The target is the protein component of ribonuclease P from Chloroflexota.

Target sequence: MKRKYRLSEKEQFQRVRREGRSWSNRLAVLCAQRNDLGHNRYGFAVSRRIGKAVVRNRVKRLLREAIRLRHDTIKPGWDLVFIARGPIRTATFQMVDDAVVELLQRASLLYKNEDTRTDTD

Starting binder sequence: QEGLYGISTENEVVDYFARALNQRSIKSFEENTKEEAIEQLYDFYEETVEYLKEKGVPVDFKDFKEFFLDLMEFAIEEYEEENQ

Computed backbone of the complex, before any changes:
């Protein structure tokens, strides 16, 4: 994930957690707060409770990939923190992806999906 | 647990609790020792569980405890990183 799209400082994480709105499902918690940057920043909180370094790195990679796949469909101007919950440890990518989409939808952070655009030709 | 007033589903509980715990953990670690902050967060969790049981809100309390522990561990790690 490119550096400009990354929450990298503790103060940034804390601000989003303290002041933002949050939504939860079985795999993760999403905290979200408006920013003034014209683009989104993403942070991924994966504590030692999730597992050893190999497991934590896998979970971070799955969350980043789910975000990367829909980067252009997420409304801009938001700082987002995803906090991993224990059950994510054994989740497949499809499960992680579905969980991320659900949270973004509940937060109203996705552009409306339309059915395939009607082809006039 | 006045913030839980009118909440009747597990999804509403989980969403409220995540926001409340995030706010409380930041404040507790700011104002107290690590050990005091952890104790205050456990107290908040236990008060929440007691309230939910008294009101008969249908919550899987084994799962809810794991949820609390997930959030608290991140808060502890964030404090340790900030103060180490």
């Amino acid at each position: 994930m490119k550096r400009k799209y990354r929450l990298s400082e503790k103060e940034q994480f804390q601000r989003v957690r303290r002041e933002g709105r949050s939504w939860s499902n079985r795999l993760a918690v999403l905290c979200a707060q408006r920013n003034d940057l014209g683009h989104n920043r993403y942070g991924f909180a994966v504590s030692r409770r999730i597992g050893k370094a190999v497991v934590r790195n896998r979970v971070k990679r799955l969350l980043r990939e789910a975000i990367r796949l829909r980067h252009d469909t997420i409304k801009p101007g938001w700082d987002l923190v995803f906090i991993a919950r224990g059950p994510i440890r054994t989740a497949t990518f499809q499960m992680v992806d579905d969980a991320v989409v659900e949270l973004l939808q509940r937060a109203s952070l996705l552009y409306k999906n339309e059915d395939t655009r009607t082809d006039t030709d | 647990q006045e913030g839980l007033y009118g909440i009747s589903t597990e999804n509403e509980v989980v969403d409220y609790f995540a926001r409340a715990l995030n706010q409380r953990s930041i404040k507790s670690f700011e104002e107290n020792t690590k050990e005091e902050a952890i104790e205050q967060l456990y107290d908040f969790y236990e008060e929440t569980v007691e309230y939910l049981k008294e009101k008969g809100v249908p919550v899987d309390f084994k799962d809810f405890k794991e949820f609390f522990l997930d959030l608290m561990e991140f808060a502890i790690e964030e404090y340790e990183e900030e103060n180490q």

Every structure and outcome here reflects how a computer model sees the interface, and none comes from an experiment.

## Candidate 1: I26E, F67Y, E78I

With I26E, F67Y and E78I together, predicted binding is much weaker. In the starting binder, I26 on helix 1 lies against the target's Q14, R17 and R18. On helix 3, F67 rests on target S24, V29 and R85, while E78 hydrogen-bonds to target Q14 and forms a salt bridge with R17. The candidate has no reliable placement on the target, so its contacts are unknown. Adding polarity at packing positions and removing a charge pair could each contribute.

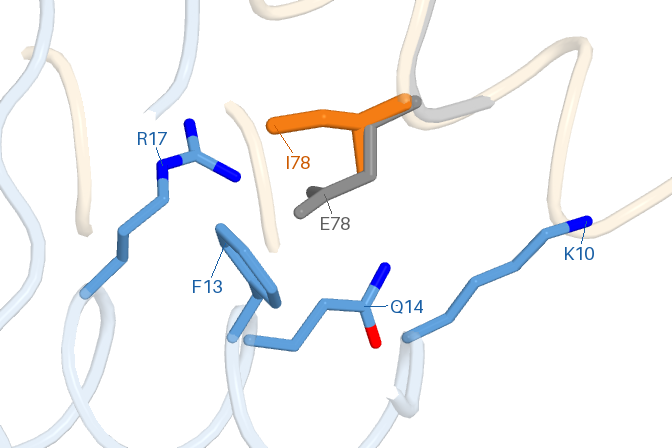
E78I near target K10, F13, Q14 and R17, overlaid on the parent's pose, with the old side chain gray, the new one orange and target residues blue. Each close-up shows one of several predicted models, with close polar atoms joined by dashes; only those that persist from model to model count as bonds in the text.

## Candidate 2: F74V

The replacement F74V, on helix 3, is predicted to boost binding. Phenylalanine contacts the target's R17 and A45, whereas valine here keeps only A45. Lost contact does not explain a gain, but a compact hydrophobic side chain may fit more easily than a ring. This candidate becomes the parent sequence.

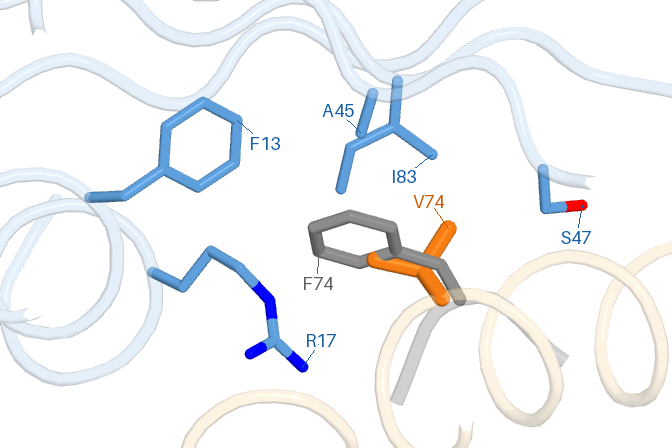
F74V with target F13, R17, A45, S47 and I83.

## Candidate 3: N22D, D63R, A75E

Combining N22D, D63R and A75E sharply reduces predicted binding. In the parent sequence, N22 hydrogen-bonds to target R17, A75 only grazes that arginine, and D63 pairs with target R85. No dependable complex emerges for the candidate. Reversing the charge at binder position 63 could repel R85, although the other replacements may share responsibility.

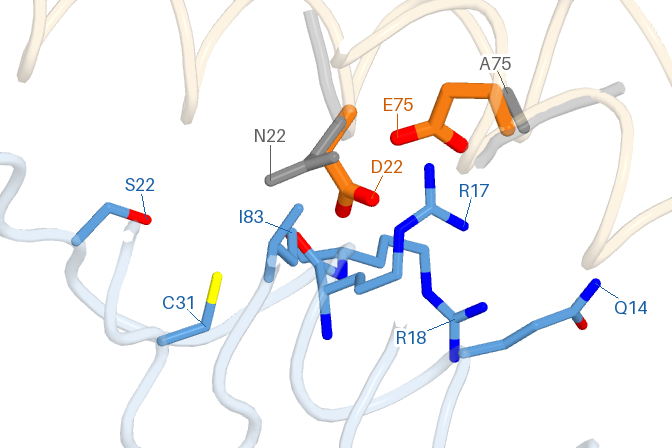
N22D and A75E overlaid on the parent's pose, near target Q14, R17, R18 and S22.

## Candidate 4: E73P

Predicted affinity decreases with E73P. The binder's glutamate lies along the target's S47, R48 and R49 and forms a salt bridge with R48. Proline touches only R49, and binder L69 loses its contact with that residue, though D70 gains a salt bridge to target R85. The lost charge probably matters, and proline, lacking a backbone NH, may also distort helix 3.

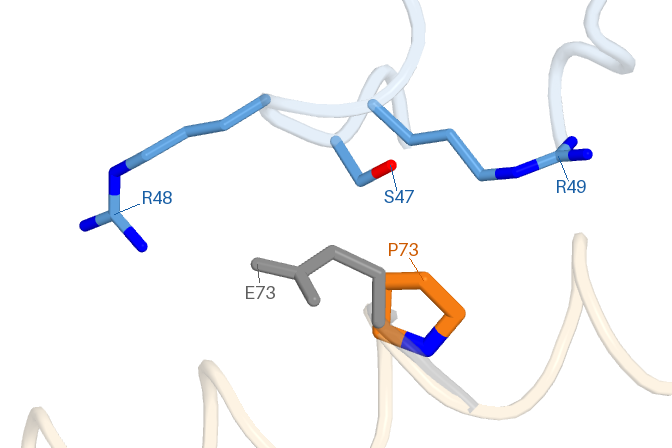
E73P beside target S47, R48 and R49.

## Candidate 5: L71Y

L71Y is predicted to diminish binding greatly. Leucine on helix 3 makes a nonpolar contact with I83 on a target strand. Tyrosine gives this up and hydrogen-bonds to target R17 instead. The site seems to suit a medium-sized aliphatic side chain better than a large ring with a polar tip.

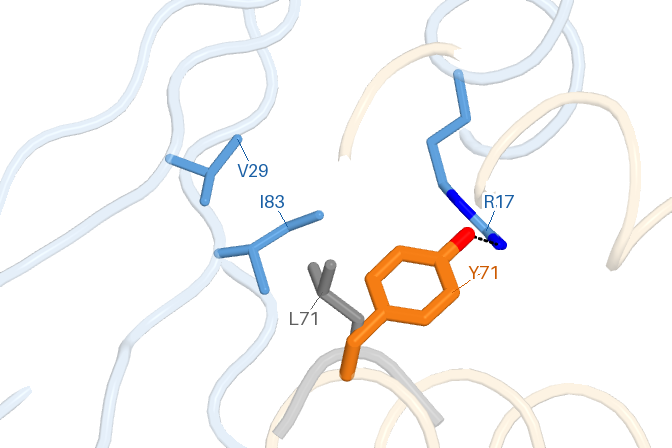
L71Y with target R17, V29 and I83.

## Candidate 6: I26R, L69N, E81M

For I26R, L69N and E81M, predicted binding is far weaker. Arginine at binder position 26 loses isoleucine's contacts with target Q14 and R17 and brings positive charge close to R18. Asparagine at 69 touches target R49, as leucine does, and methionine at 81 gains packing and a backbone hydrogen bond with target K10. Repulsion from R18 is a plausible cause, but it is not tested alone.

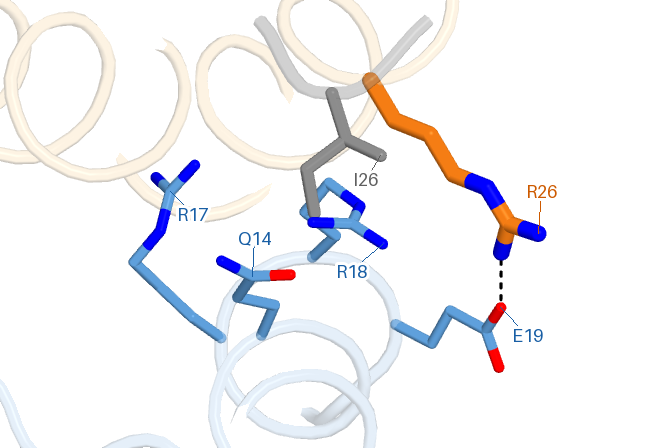
I26R near target Q14, R17, R18 and E19.

## Candidate 7: R19N

R19N leaves predicted binding essentially unchanged. This helix 1 arginine only brushes the target's G20 and S22, and asparagine makes similarly faint contact with G20, R21 and S22. Removing the positive charge apparently achieves little by itself, and the parent sequence stays.

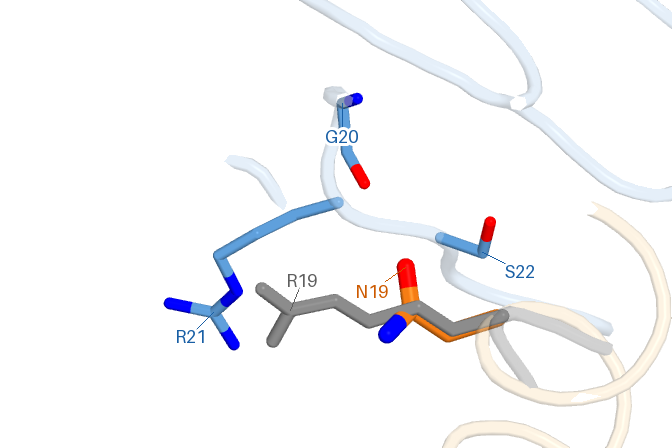
R19N beside target G20, R21 and S22.

## Candidate 8: F67L

With F67L, predicted binding is improved. Phenylalanine spans the target's S24, V29 and R85, while leucine contacts only R85. Nearby, binder D70 gains a salt bridge to R85 and the backbone of D63 hydrogen-bonds to it. Binder N11 also reaches target R106. The smaller side chain may let its acidic neighbours settle around R85. F67L joins F74V in the parent sequence.

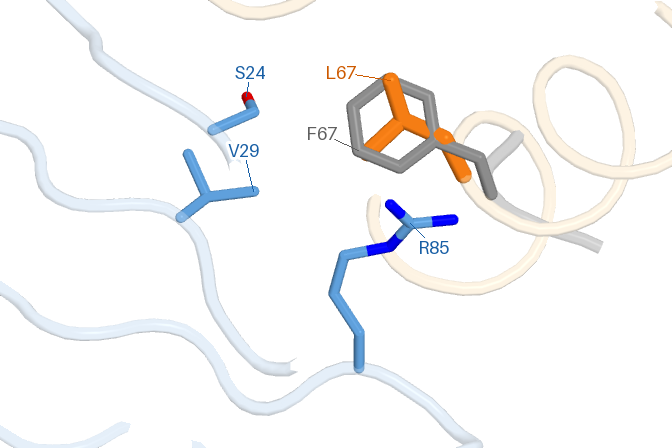
F67L with target S24, V29 and R85.

## Candidate 9: L69Y

Predicted affinity is about the same after L69Y. Both side chains rest against the target's R49, so the ring seems to offer no advantage. Binder V74 and E78 stop packing against target R17, and E81 loses its backbone hydrogen bond to K10, without an evident cost. The parent sequence keeps leucine.

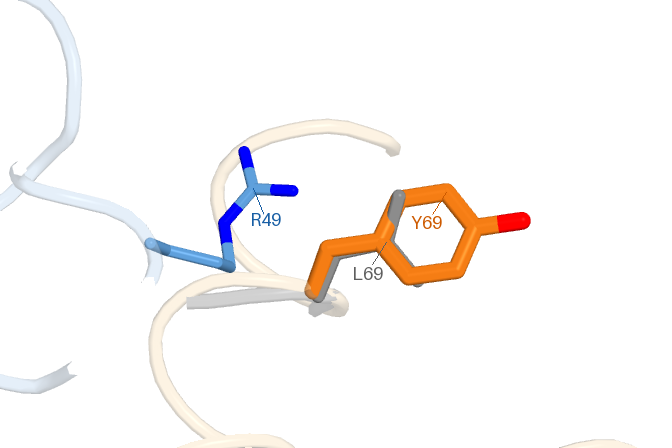
L69Y beside target R49.

## Candidate 10: R19E, E78Q, E82M

The replacements R19E, E78Q and E82M increase predicted affinity. Arginine at binder position 19 sits close to the like-charged target R21, whereas glutamate forms a salt bridge with it and hydrogen-bonds to the backbone of target S22. Glutamine at 78 exchanges a salt bridge with target R17 for a hydrogen bond and drops the bond to Q14. Methionine at 82 trades a hydrogen bond to target Q14 for packing on K10 and E11. Binder E30 also pairs with target R18.

Turning repulsion into attraction is an appealing explanation, but the gain belongs to the set. All three replacements enter the parent sequence.

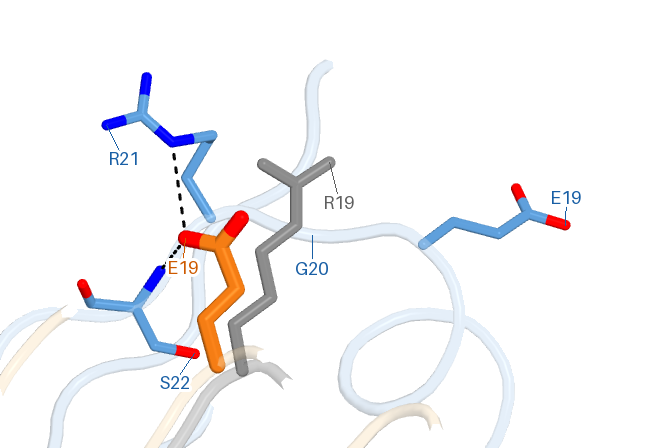
Binder R19E with the target's E19, G20, R21 and S22.

## Candidate 11: E19R, I26L, Q78E

Predicted binding is reduced by E19R, I26L and Q78E. Arginine at binder position 19 loses the salt bridge to target R21 and the bond to the S22 backbone. Leucine at 26 keeps isoleucine's contacts with target Q14 and R18 and adds R17, while glutamate at 78 restores its salt bridge to R17. Binder E30 no longer pairs with target R18. The result fits a useful role for binder E19 without isolating it.

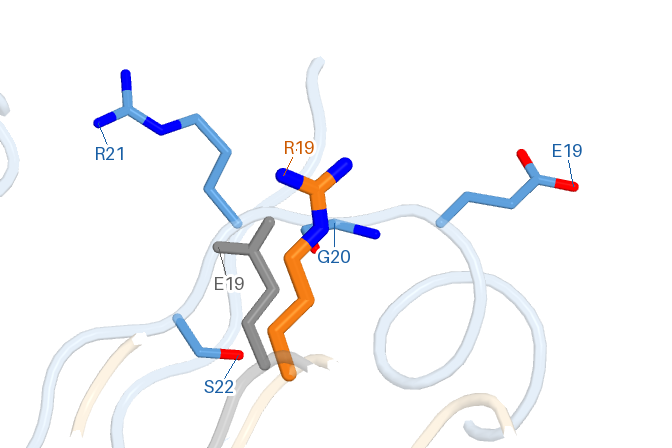
Binder E19R with the target's E19, G20, R21 and S22.

## Candidate 12: E19D, L71A, E80Q

Together, E19D, L71A and E80Q make predicted binding much weaker. The shorter aspartate at 19 still bonds to the target's S22 backbone but misses R21. Alanine at 71 loses leucine's packing on target V29 and I83, and neutral glutamine at 80 loses the salt bridge to target R48. Salt bridges from binder D63 to target R26 and from binder E73 to target R48 also disappear. Losses of reach, hydrophobic bulk and charge may all contribute.

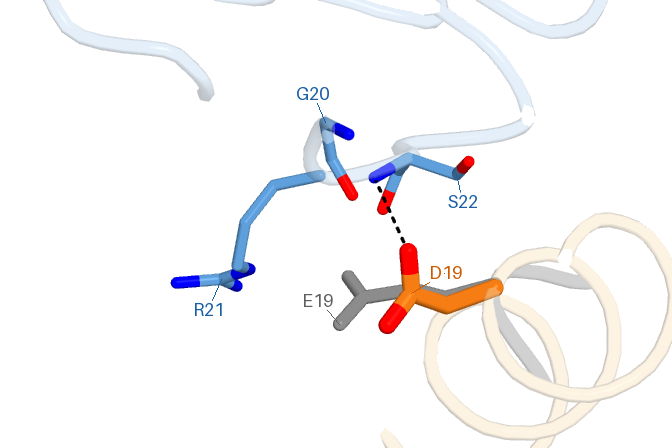
E19D beside target G20, R21 and S22.

## Candidate 13: D70H

D70H is predicted to diminish binding. Aspartate on helix 3 forms salt bridges with the target's R49 and R85 and hydrogen-bonds to the G86 backbone. Histidine keeps that hydrogen bond and packs against target R49, I50, R85 and G86, but the salt bridges vanish. Binder E66 switches from R49 to R85. Broader packing apparently cannot replace negative charge between these arginines.

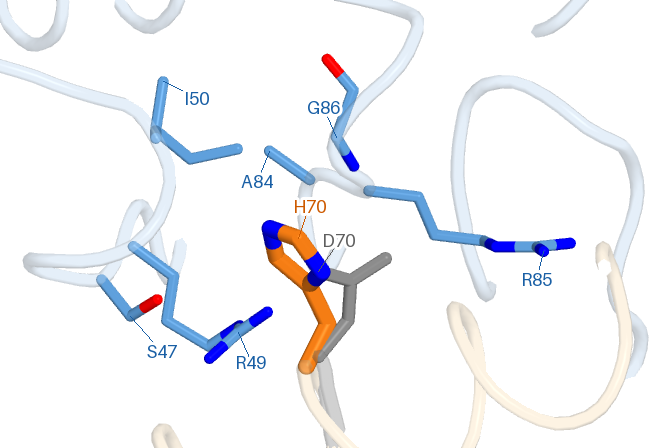
D70H among target S47, R49, I50, R85 and G86.

## Candidate 14: Q23Y, E66Q, V74Q

With Q23Y, E66Q and V74Q, predicted affinity decreases. Tyrosine at 23 rests on target R18, as glutamine does. At 66, a salt bridge to target R49 becomes a hydrogen bond. Glutamine at 74 keeps valine's contact with target A45 and exchanges R17 for I83, placing a polar amide against nonpolar residues. This mismatch, the lost charge, or both could account for the decline.

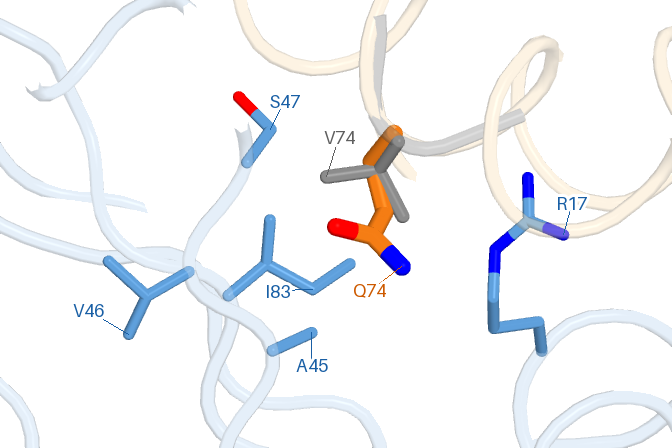
V74Q with target R17, A45, V46, S47 and I83.

## Candidate 15: S25Y

Predicted binding is weaker with S25Y. Serine on helix 1 hydrogen-bonds to the target's R17, which tyrosine scarcely contacts, and binder Q78 stops packing against that arginine. Tyrosine also has a hydroxyl, but probably holds it too far from the backbone to make the same bond.

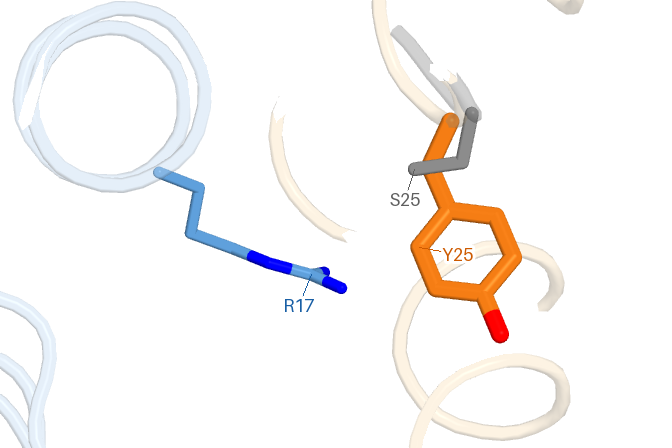
S25Y beside target R17.

## Candidate 16: N11I

N11I makes no appreciable difference to predicted binding. Asparagine and isoleucine at this helix 1 position both only skim the target's R106, so added hydrophobicity seems to have little to act on. The parent sequence is retained.

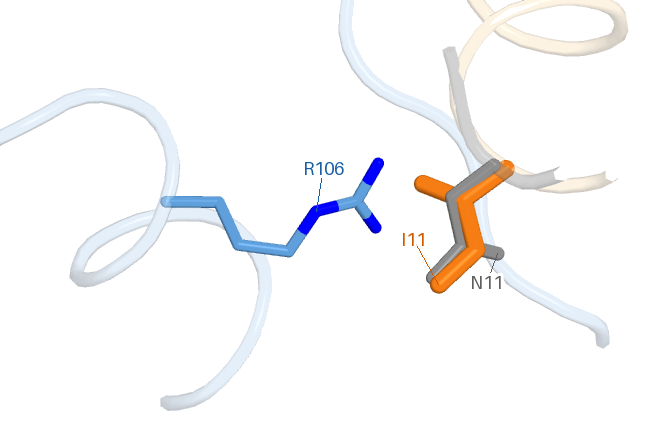
N11I near target R106.

## The final design

Candidate 10 is the best overall, carrying R19E, F67L, F74V, E78Q and E82M. Its predicted binding is far stronger than that of the starting binder, and its interface is modelled with confidence.

Final binder sequence: QEGLYGISTENEVVDYFAEALNQRSIKSFEENTKEEAIEQLYDFYEETVEYLKEKGVPVDFKDFKELFLDLMEVAIEQYEEMNQ

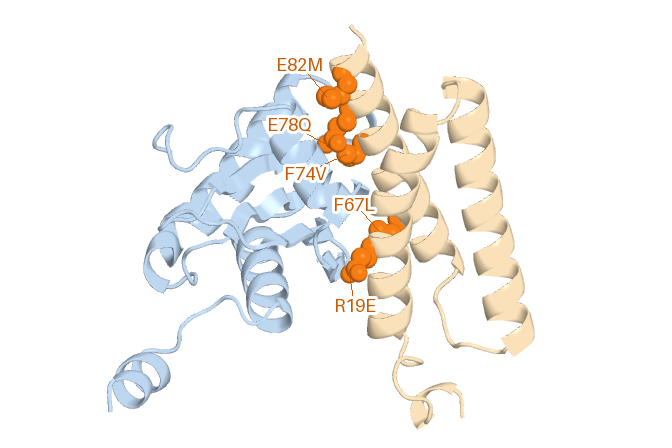
The final complex, with the target pale blue, the binder pale orange and side chains that differ from the start as orange spheres.

## What this target wants

The predictions favor acidic side chains facing the target's many arginines. Single replacements support binder D70, between target R49 and R85, and less cleanly E73, beside R48. Binder E19 against target R21 has support only from combined replacements. In the final model, binder D15, E30, D63, E66, E77 and E80 extend this charge pairing.

For packing, the predictions favor modest aliphatic side chains: binder L67 against target R85, L71 against V29 and I83, and V74 against A45 and R17. Target R17 also takes hydrogen bonds from binder N22, S25 and Q78, with serine preferred to tyrosine at 25. Binder I26 covers target Q14 and R18, though its contribution is never isolated, and positions 11 and 69 tolerate the single replacements tried.

The predictions argue against aromatic rings at binder positions 67, 71 and 74, proline at 73 and loss of the acid at 70. More tentatively, they disfavor positive charge at 19, 26 and 63, where it faces the target's own arginines.